# A nanobody against a Legionella anti-anti-sigma-B factor

The surface covered here is mostly greasy: exposed parts of the target's helices offer proline, leucine, alanine and phenylalanine, with a histidine and an acidic residue among them. A neighboring loop adds exposed backbone that can be hydrogen-bonded. The target is the putative anti-sigma-B factor antagonist (anti-anti-sigma-B factor) from Legionella, and the sequence shown may be one domain of it. The binder is a nanobody.

All structures and outcomes below come from computation, not from experiment, and whether any of these designs really binds is unknown.

Target sequence: MANFKPDNQITFATAETCRRRLVDFIKTNHEPEVVVDLSEVNHCDSAGLALLIEAQRLCRQLHKRCQIINIPPLVHALAEFCGLEKIVVS

Starting nanobody: QVQLVESGGGLVQAGGSLRLSCAASGFTSPILVMHWYRQAPGKEREWVAAILSRSGRTHYADSVKGRFTISRDNAKNTVYLQMNSLKPEDTAVYYCNVHVLRPGLSHVNYWGQGTQVTVSA

Predicted complex (target, then binder):
Amino acid sequence: MANFKPDNQITFATAETCRRRLVDFIKTNHEPEVVVDLSEVNHCDSAGLALLIEAQRLCRQLHKRCQIINIPPLVHALAEFCGLEKIVVS
Amino acid sequence: QVQLVESGGGLVQAGGSLRLSCAASGFTSPILVMHWYRQAPGKEREWVAAILSRSGRTHYADSVKGRFTISRDNAKNTVYLQMNSLKPEDTAVYYCNVHVLRPGLSHVNYWGQGTQVTVSA
Repeated sequence: MANFKPDNQITFATAETCRRRLVDFIKTNHEPEVVVDLSEVNHCDSAGLALLIEAQRLCRQLHKRCQIINIPPLVHALAEFCGLEKIVVS
Repeated sequence: QVQLVESGGGLVQAGGSLRLSCAASGFTSPILVMHWYRQAPGKEREWVAAILSRSGRTHYADSVKGRFTISRDNAKNTVYLQMNSLKPEDTAVYYCNVHVLRPGLSHVNYWGQGTQVTVSA
């Protein structure tokens, strides 16, 4: 079971580092499903939402399922505000 | 001027109920989510419940699921926490918190001053 767990911020300030970790995790993991666990996230902005979308896109390109779990209410609210509810549906 | 005012705290026996209110005023940007947090003496502040402003969808900490209900009155711009089957471990200062949208899909939060809830054995 492959779990990727971002630190407490997925924001413009942290997105590049988090993106590199995520891409490496997805490409080097041999499991057919990738789980992104947001349980520690307490700050998110447009860069964070973009990262979640990129995770789904990369997994699809590599023929893997991507599931985002433990989504904080703040992240749900941001996604709903932007019309990106697909991110929050597992 | 942005204000969050909590009320409804008090002393109650275990097994009893209380209803907390948080009146929000002075907000000019969209509120994304409203929360209740609590902090017991000597402990870290912990999240209790949330309600999403747009959809009204609710979320709860495991420790309060089935006992607490968060709700809101959009006409009064007020959020509530109905607390049932109270336990001594629910004793804490309860805080209202809101996250407000900022440019770049960023956010900022505001805190109320808190209301004391004491549950006696």

Residues are numbered sequentially along each chain, so the nanobody numbers follow no antibody scheme. In the starting model, CDR1 places P30 and L32 on the target's F81, with L32 also touching L78, while V33 sits against L74. In CDR2, A50, L52 and H59 meet P73, and L52 extends to H76 and A77. R54 and S55 hydrogen-bond around E80 and F81. In CDR3, H99 rests on L74, L101 on F81, and L105 on S46, F81 and C82. The backbone of G104 bonds to S46, and H107 bonds to the backbone of C44 while touching H43 and L74.

## 1. L32Y/L52S

This mutant puts tyrosine in CDR1 and serine in CDR2, and the pair is predicted to be strongly harmful. The parent is unchanged. L32 covers the target's L78 and F81, while L52 covers P73, H76 and A77. The mutant's modelled placement is too uncertain to give new contacts. Serine is small and polar, so a loss of greasy contact at 52 may contribute, but the two replacements cannot be separated.

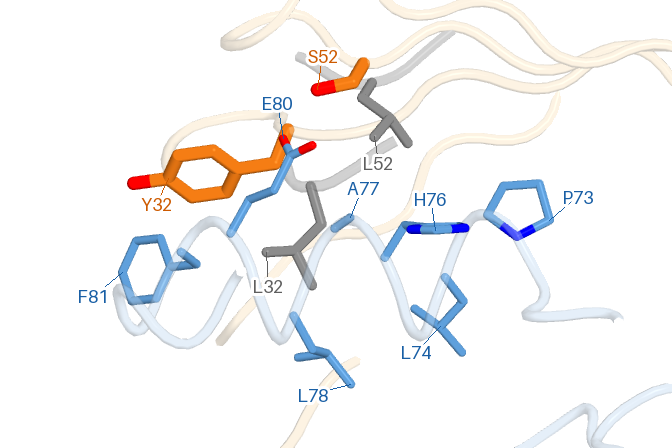
L32Y and L52S near the target's P73, H76, A77, L78 and F81, with old side chains gray, new ones orange and target residues blue, laid onto the earlier design's pose. These views use one predicted model apiece and draw its polar contacts as dashes; the discussion ignores those that don't recur across predictions.

## 2. L52Q/G104D

Glutamine replaces the CDR2 leucine and aspartate the CDR3 glycine; computed binding goes down. The same parent carries on. L52 lies on P73, H76 and A77, and G104 uses its backbone to bond with S46. No reliable pose emerges for the mutant, so the fate of those contacts is unknown. A plausible reason is that glutamine's polar end suits this greasy patch less well than leucine, though aspartate may share the blame.

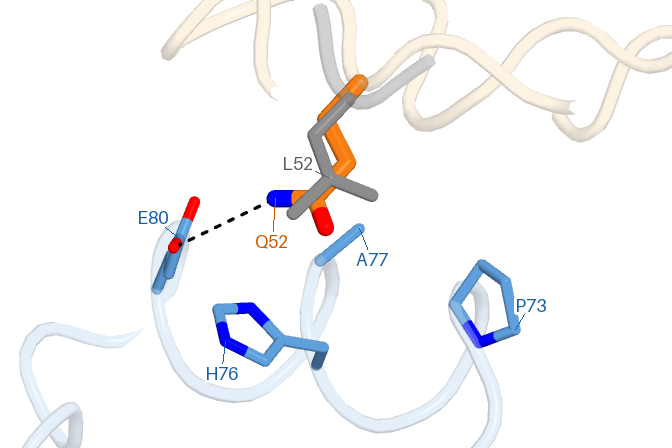
L52Q beside the target's P73, H76 and A77.

## 3. V33A/H99A

Two side chains facing the target's L74, one from CDR1 and one from CDR3, are both cut back to alanine. The mutant is predicted to be deleterious, and the parent stays. V33 and H99 each touch L74 beforehand; afterwards the model is not sure enough of the binding arrangement to say what remains. Alanine is smaller than either original, so lost contact area is a likely cause, without showing which position matters more.

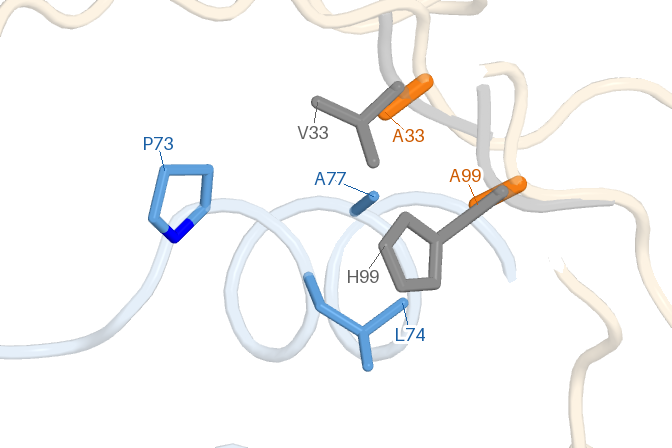
V33A and H99A around the target's P73, L74 and A77.

## 4. S55A/G104P

Here the CDR2 serine becomes alanine and the CDR3 glycine becomes proline, and the combination is predicted to diminish binding greatly. Neither replacement is kept. In the parent, S55 hydrogen-bonds to the target's E80, and the G104 backbone bonds to S46. The mutant's pose is unresolved. Alanine has no hydroxyl with which to keep the E80 bond, which may explain part of the loss; how much proline adds is not isolated.

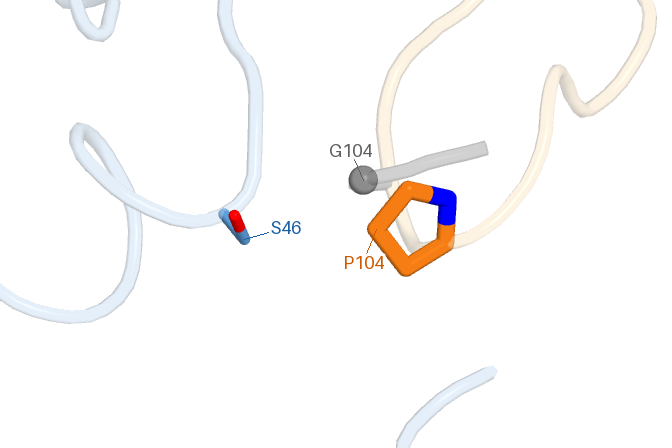
G104P next to the target's S46.

## 5. S106P

A single replacement in CDR3 swaps serine for proline, and computed binding goes down. The parent remains in place. S106 only grazes the target's D45, so little direct contact is at stake. The mutant has no dependable pose to inspect. Proline is more rigid than serine, so the harm may come through the shape of the loop and its neighbors, not through D45 itself.

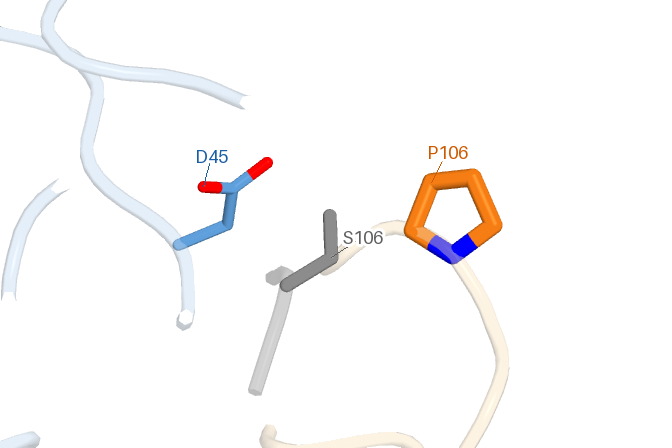
S106P near the target's D45, laid onto the earlier design's pose.

## 6. S106P/H107Y

The same proline is now joined by tyrosine at the next CDR3 position, and this mutant is predicted to be severely harmful. It is not carried forward. H107 touches the target's H43 and L74 and hydrogen-bonds to the backbone of C44; its new contacts cannot be read with confidence. S106P alone is also harmful, but less so, which suggests that H107Y adds a cost of its own in this setting. Tyrosine's greater bulk is one possible reason.

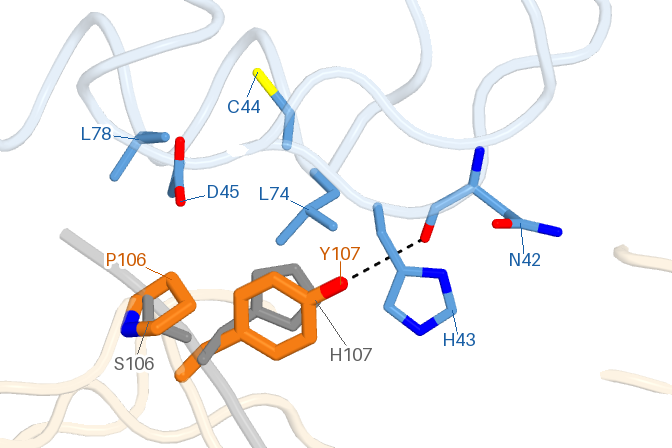
S106P and H107Y around the target's H43, C44, D45 and L74.

## 7. R57F/L101I

Phenylalanine replaces a CDR2 arginine while isoleucine replaces a CDR3 leucine. Together they are predicted to be neutral, and the parent is retained. R57 lies close to the target's E80 without firm contact, whereas F57 settles on H76. I101 keeps the contact with F81 that L101 makes. Elsewhere, V33 reaches A77, H35 reaches P73 and H59 bonds to H76, while L52 loses P73. The gains and losses may roughly cancel.

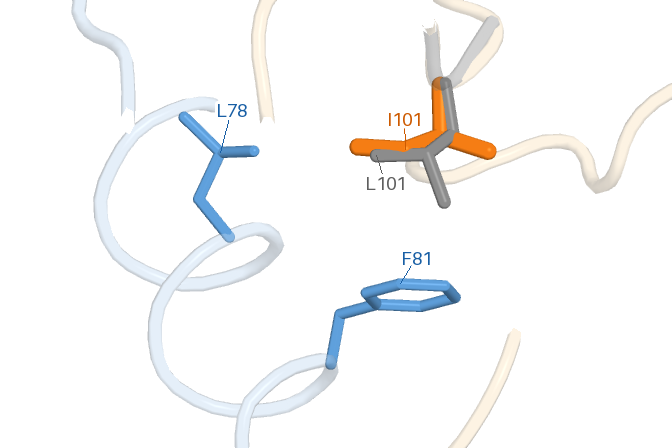
L101I against the target's L78 and F81.

## 8. R57F

Tested alone, the CDR2 phenylalanine is predicted to be harmless but no help, so the parent does not change. F57 again rests on the target's H76. H35 gains contact with P73, H59 bonds to H76, and the S55 backbone bonds to E80; V33, however, loses L74. One reading is that the new aromatic contact is offset by giving up a positive charge near acidic E80. Since the double mutant is also neutral, L101I appears to change little.

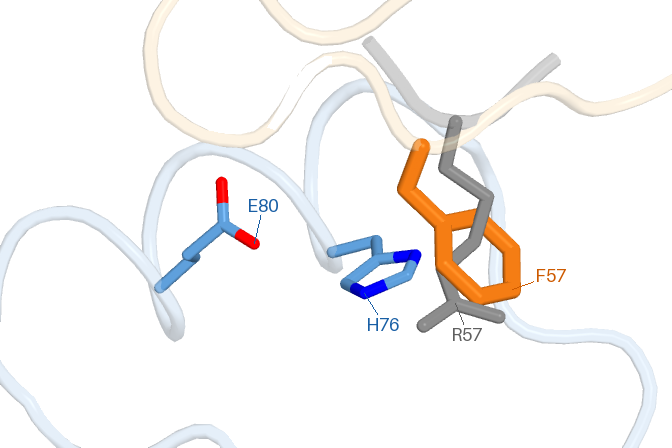
R57F between the target's H76 and E80.

## 9. L52T/S55D

Threonine and aspartate enter CDR2 together, and the mutant is predicted to be strongly deleterious. The parent holds. L52 covers the target's P73, H76 and A77, and S55 hydrogen-bonds to E80. What replaces those contacts is unclear, as the modelled pose is not trustworthy. Aspartate would bring a negative charge towards the already negative E80, a likely source of repulsion, but the smaller, more polar threonine could also contribute.

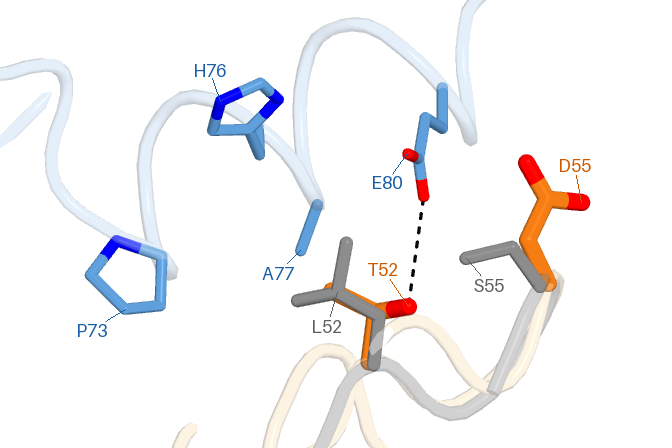
L52T and S55D near the target's P73, H76, A77 and E80.

## 10. V33G/V100G

Glycine replaces a valine in CDR1 and another in CDR3. Computed binding goes down sharply, leaving the parent as it was. V33 touches the target's L74, while V100 has no lasting contact with the target. The mutant's pose cannot be relied on. Removing the whole side chain at 33 probably costs greasy contact; glycine at 100 may also loosen the loop, and the two effects are not separated.

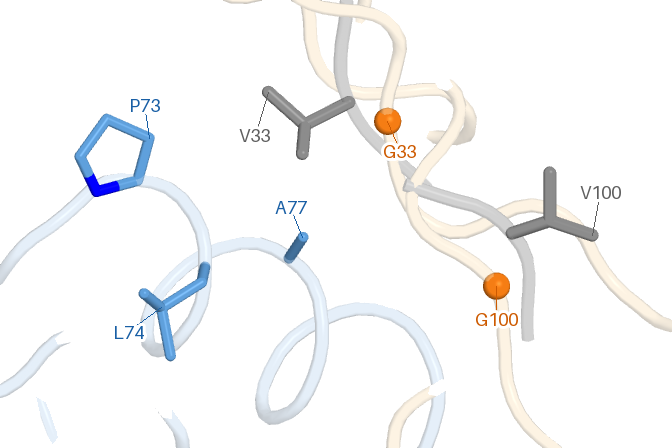
V33G and V100G by the target's P73, L74 and A77.

## 11. H59W/G104Y

Tryptophan enters CDR2 and tyrosine enters CDR3; the pair is predicted to be beneficial and becomes the new parent. H59 touches only the target's P73, whereas W59 covers both P73 and H76. Y104 keeps the backbone bonding to S46 that G104 provides and adds a side-chain contact with F12. L105 also gains D45. The larger aromatic surfaces plausibly account for the gain, though the share owed to each replacement is unknown.

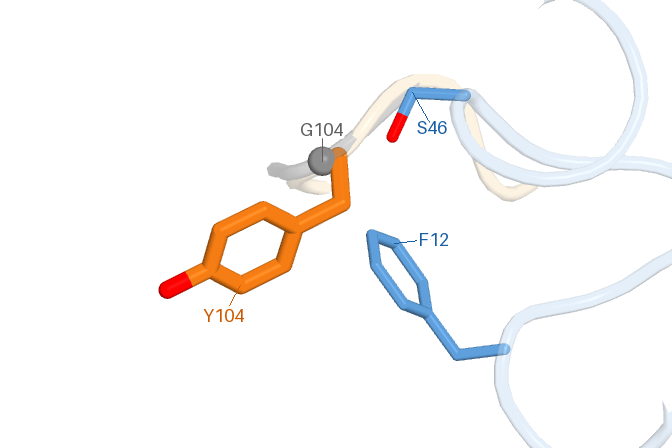
G104Y beside the target's F12 and S46.

## 12. A50M/Y104T

Methionine replaces the CDR2 alanine, and threonine replaces the newly installed CDR3 tyrosine. This mutant is predicted to be strongly harmful, so the parent keeps Y104. A50 sits against the target's P73; Y104 touches F12 and bonds to S46 through its backbone. No new contacts can be assigned confidently. Threonine lacks the aromatic ring that covers F12, which may weaken binding, while the bulk of methionine at 50 is an equally open suspect.

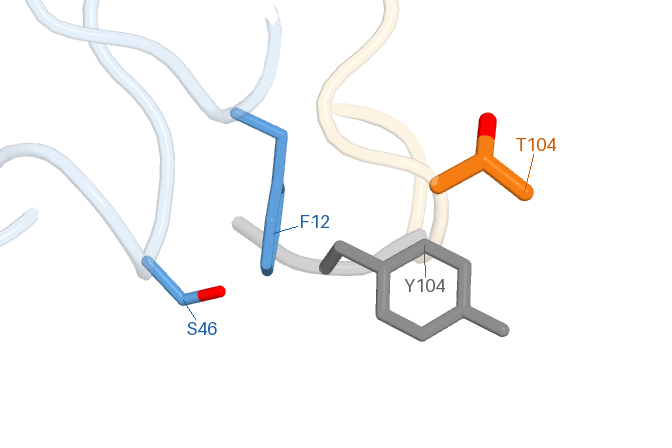
Y104T near the target's F12 and S46, laid onto the earlier design's pose.

## 13. S106V/H107F

Two adjacent CDR3 residues become valine and phenylalanine, and the change is predicted to diminish binding. The parent stands. S106 has only loose contact with the target's C44, D45 and L78, and V106 has none that lasts. F107 exchanges H43 for L78 while keeping L74. Further off, L32 loses L78, V33 loses L74, and R54 loses its bond to the backbone of F81. These scattered losses probably outweigh the added greasy contact.

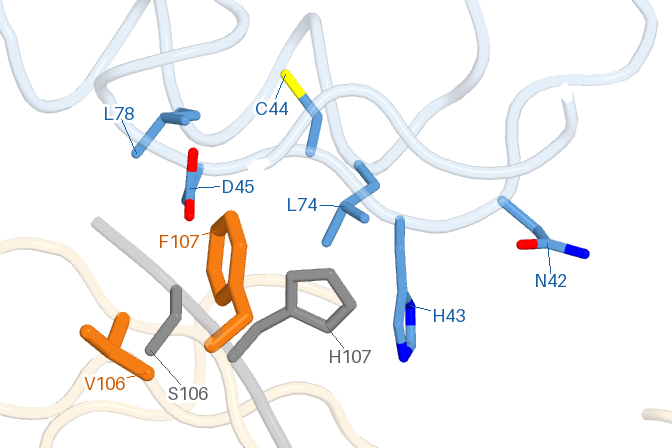
S106V and H107F around the target's H43, C44, D45, L74 and L78.

## 14. N109Q

Glutamine replaces asparagine near the end of CDR3, with a predicted effect that is neutral. The parent is kept. Neither side chain makes lasting contact with the target. The replacement lengthens a polar side chain without changing its charge, in keeping with the flat result.

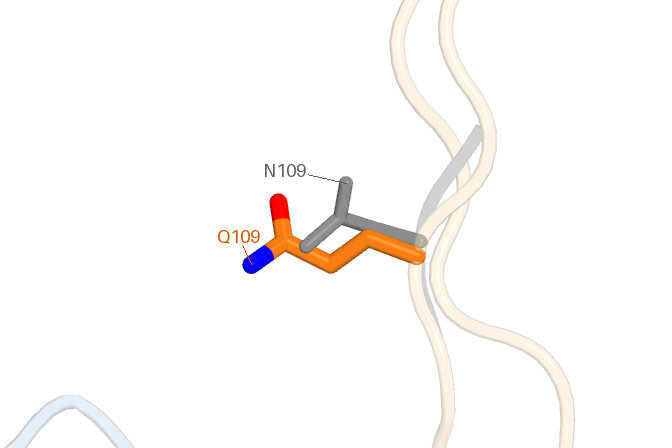
N109Q, with no target residue close enough to be drawn.

## 15. V33I/H107Q

Isoleucine enters CDR1 and glutamine enters CDR3, and the mutant is predicted to boost binding. It takes over as the parent. V33 touches the target's L74, whereas I33 lies on P73. Q107 keeps L74, gives up H43 and hydrogen-bonds to the backbone of C44. Against this, L52 loses P73 and H99 loses firm contact with L74. The new polar bond may help, as may the larger greasy side chain at 33, but their shares are not isolated.

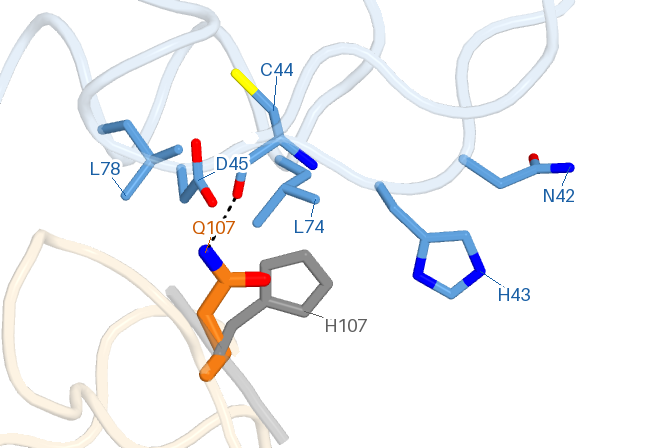
H107Q by the target's H43, C44, D45 and L74.

## 16. H99Q

A lone CDR3 replacement turns histidine into glutamine. It is predicted to be helpful, and the mutant becomes the parent. H99 has only slight contact with the target's L74, and Q99 has much the same. The contacts therefore do not explain the improvement.

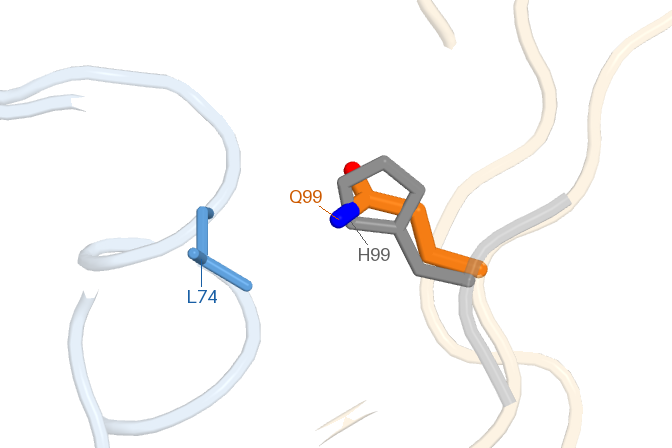
H99Q near the target's L74.

## The final design

The last mutant is the best overall, and its predicted binding is far better than that of the starting nanobody. It carries V33I, H59W, H99Q, G104Y and H107Q. Confidence in its modelled interface is moderate.

Final nanobody: QVQLVESGGGLVQAGGSLRLSCAASGFTSPILIMHWYRQAPGKEREWVAAILSRSGRTWYADSVKGRFTISRDNAKNTVYLQMNSLKPEDTAVYYCNVQVLRPYLSQVNYWGQGTQVTVSA

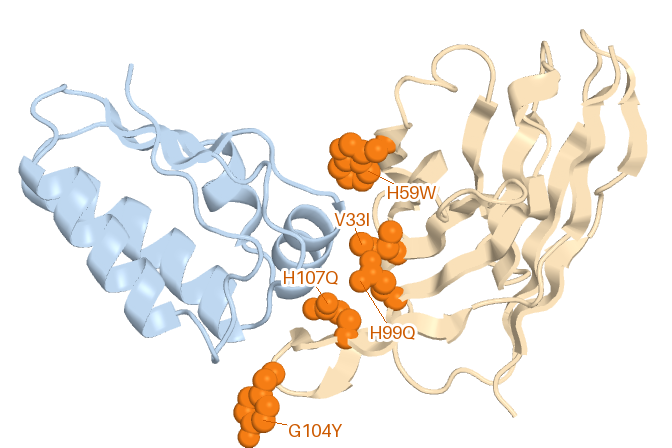
The whole final complex, with the target pale blue, the binder pale orange and the side chains that differ from the start shown as orange spheres.

## What this target wants from a binder

The predictions favor a greasy, well-filled surface over the target's P73, L74, H76, A77 and F81, edged by a few well-placed hydrogen bonds.

At binder position 33, they favor a branched greasy side chain: isoleucine appears in a successful pair, while alanine and glycine appear in harmful ones. Leucine at 52 looks worth keeping, since serine, glutamine and threonine all sit in losing mutants, though never alone. At 59, tryptophan is a promising cover for P73 and H76. At 101, leucine and isoleucine seem interchangeable against F81.

Position 104 favors tyrosine, which reaches F12 while its backbone bonds to S46; aspartate, proline and threonine all occur in losing pairs. At 107, glutamine is favored for its bond to the C44 backbone, while the aromatic replacements tyrosine and phenylalanine fare poorly in company with changes at 106. Serine at 106 is best left alone: proline is harmful by itself, and valine belongs to a losing pair. Serine at 55 also merits keeping for its bond to E80, and adding negative charge there looks risky.

Glutamine at 99 is favored without a clear structural reason. Positions 57 and 109 tolerate the replacements tried but offer no predicted gain.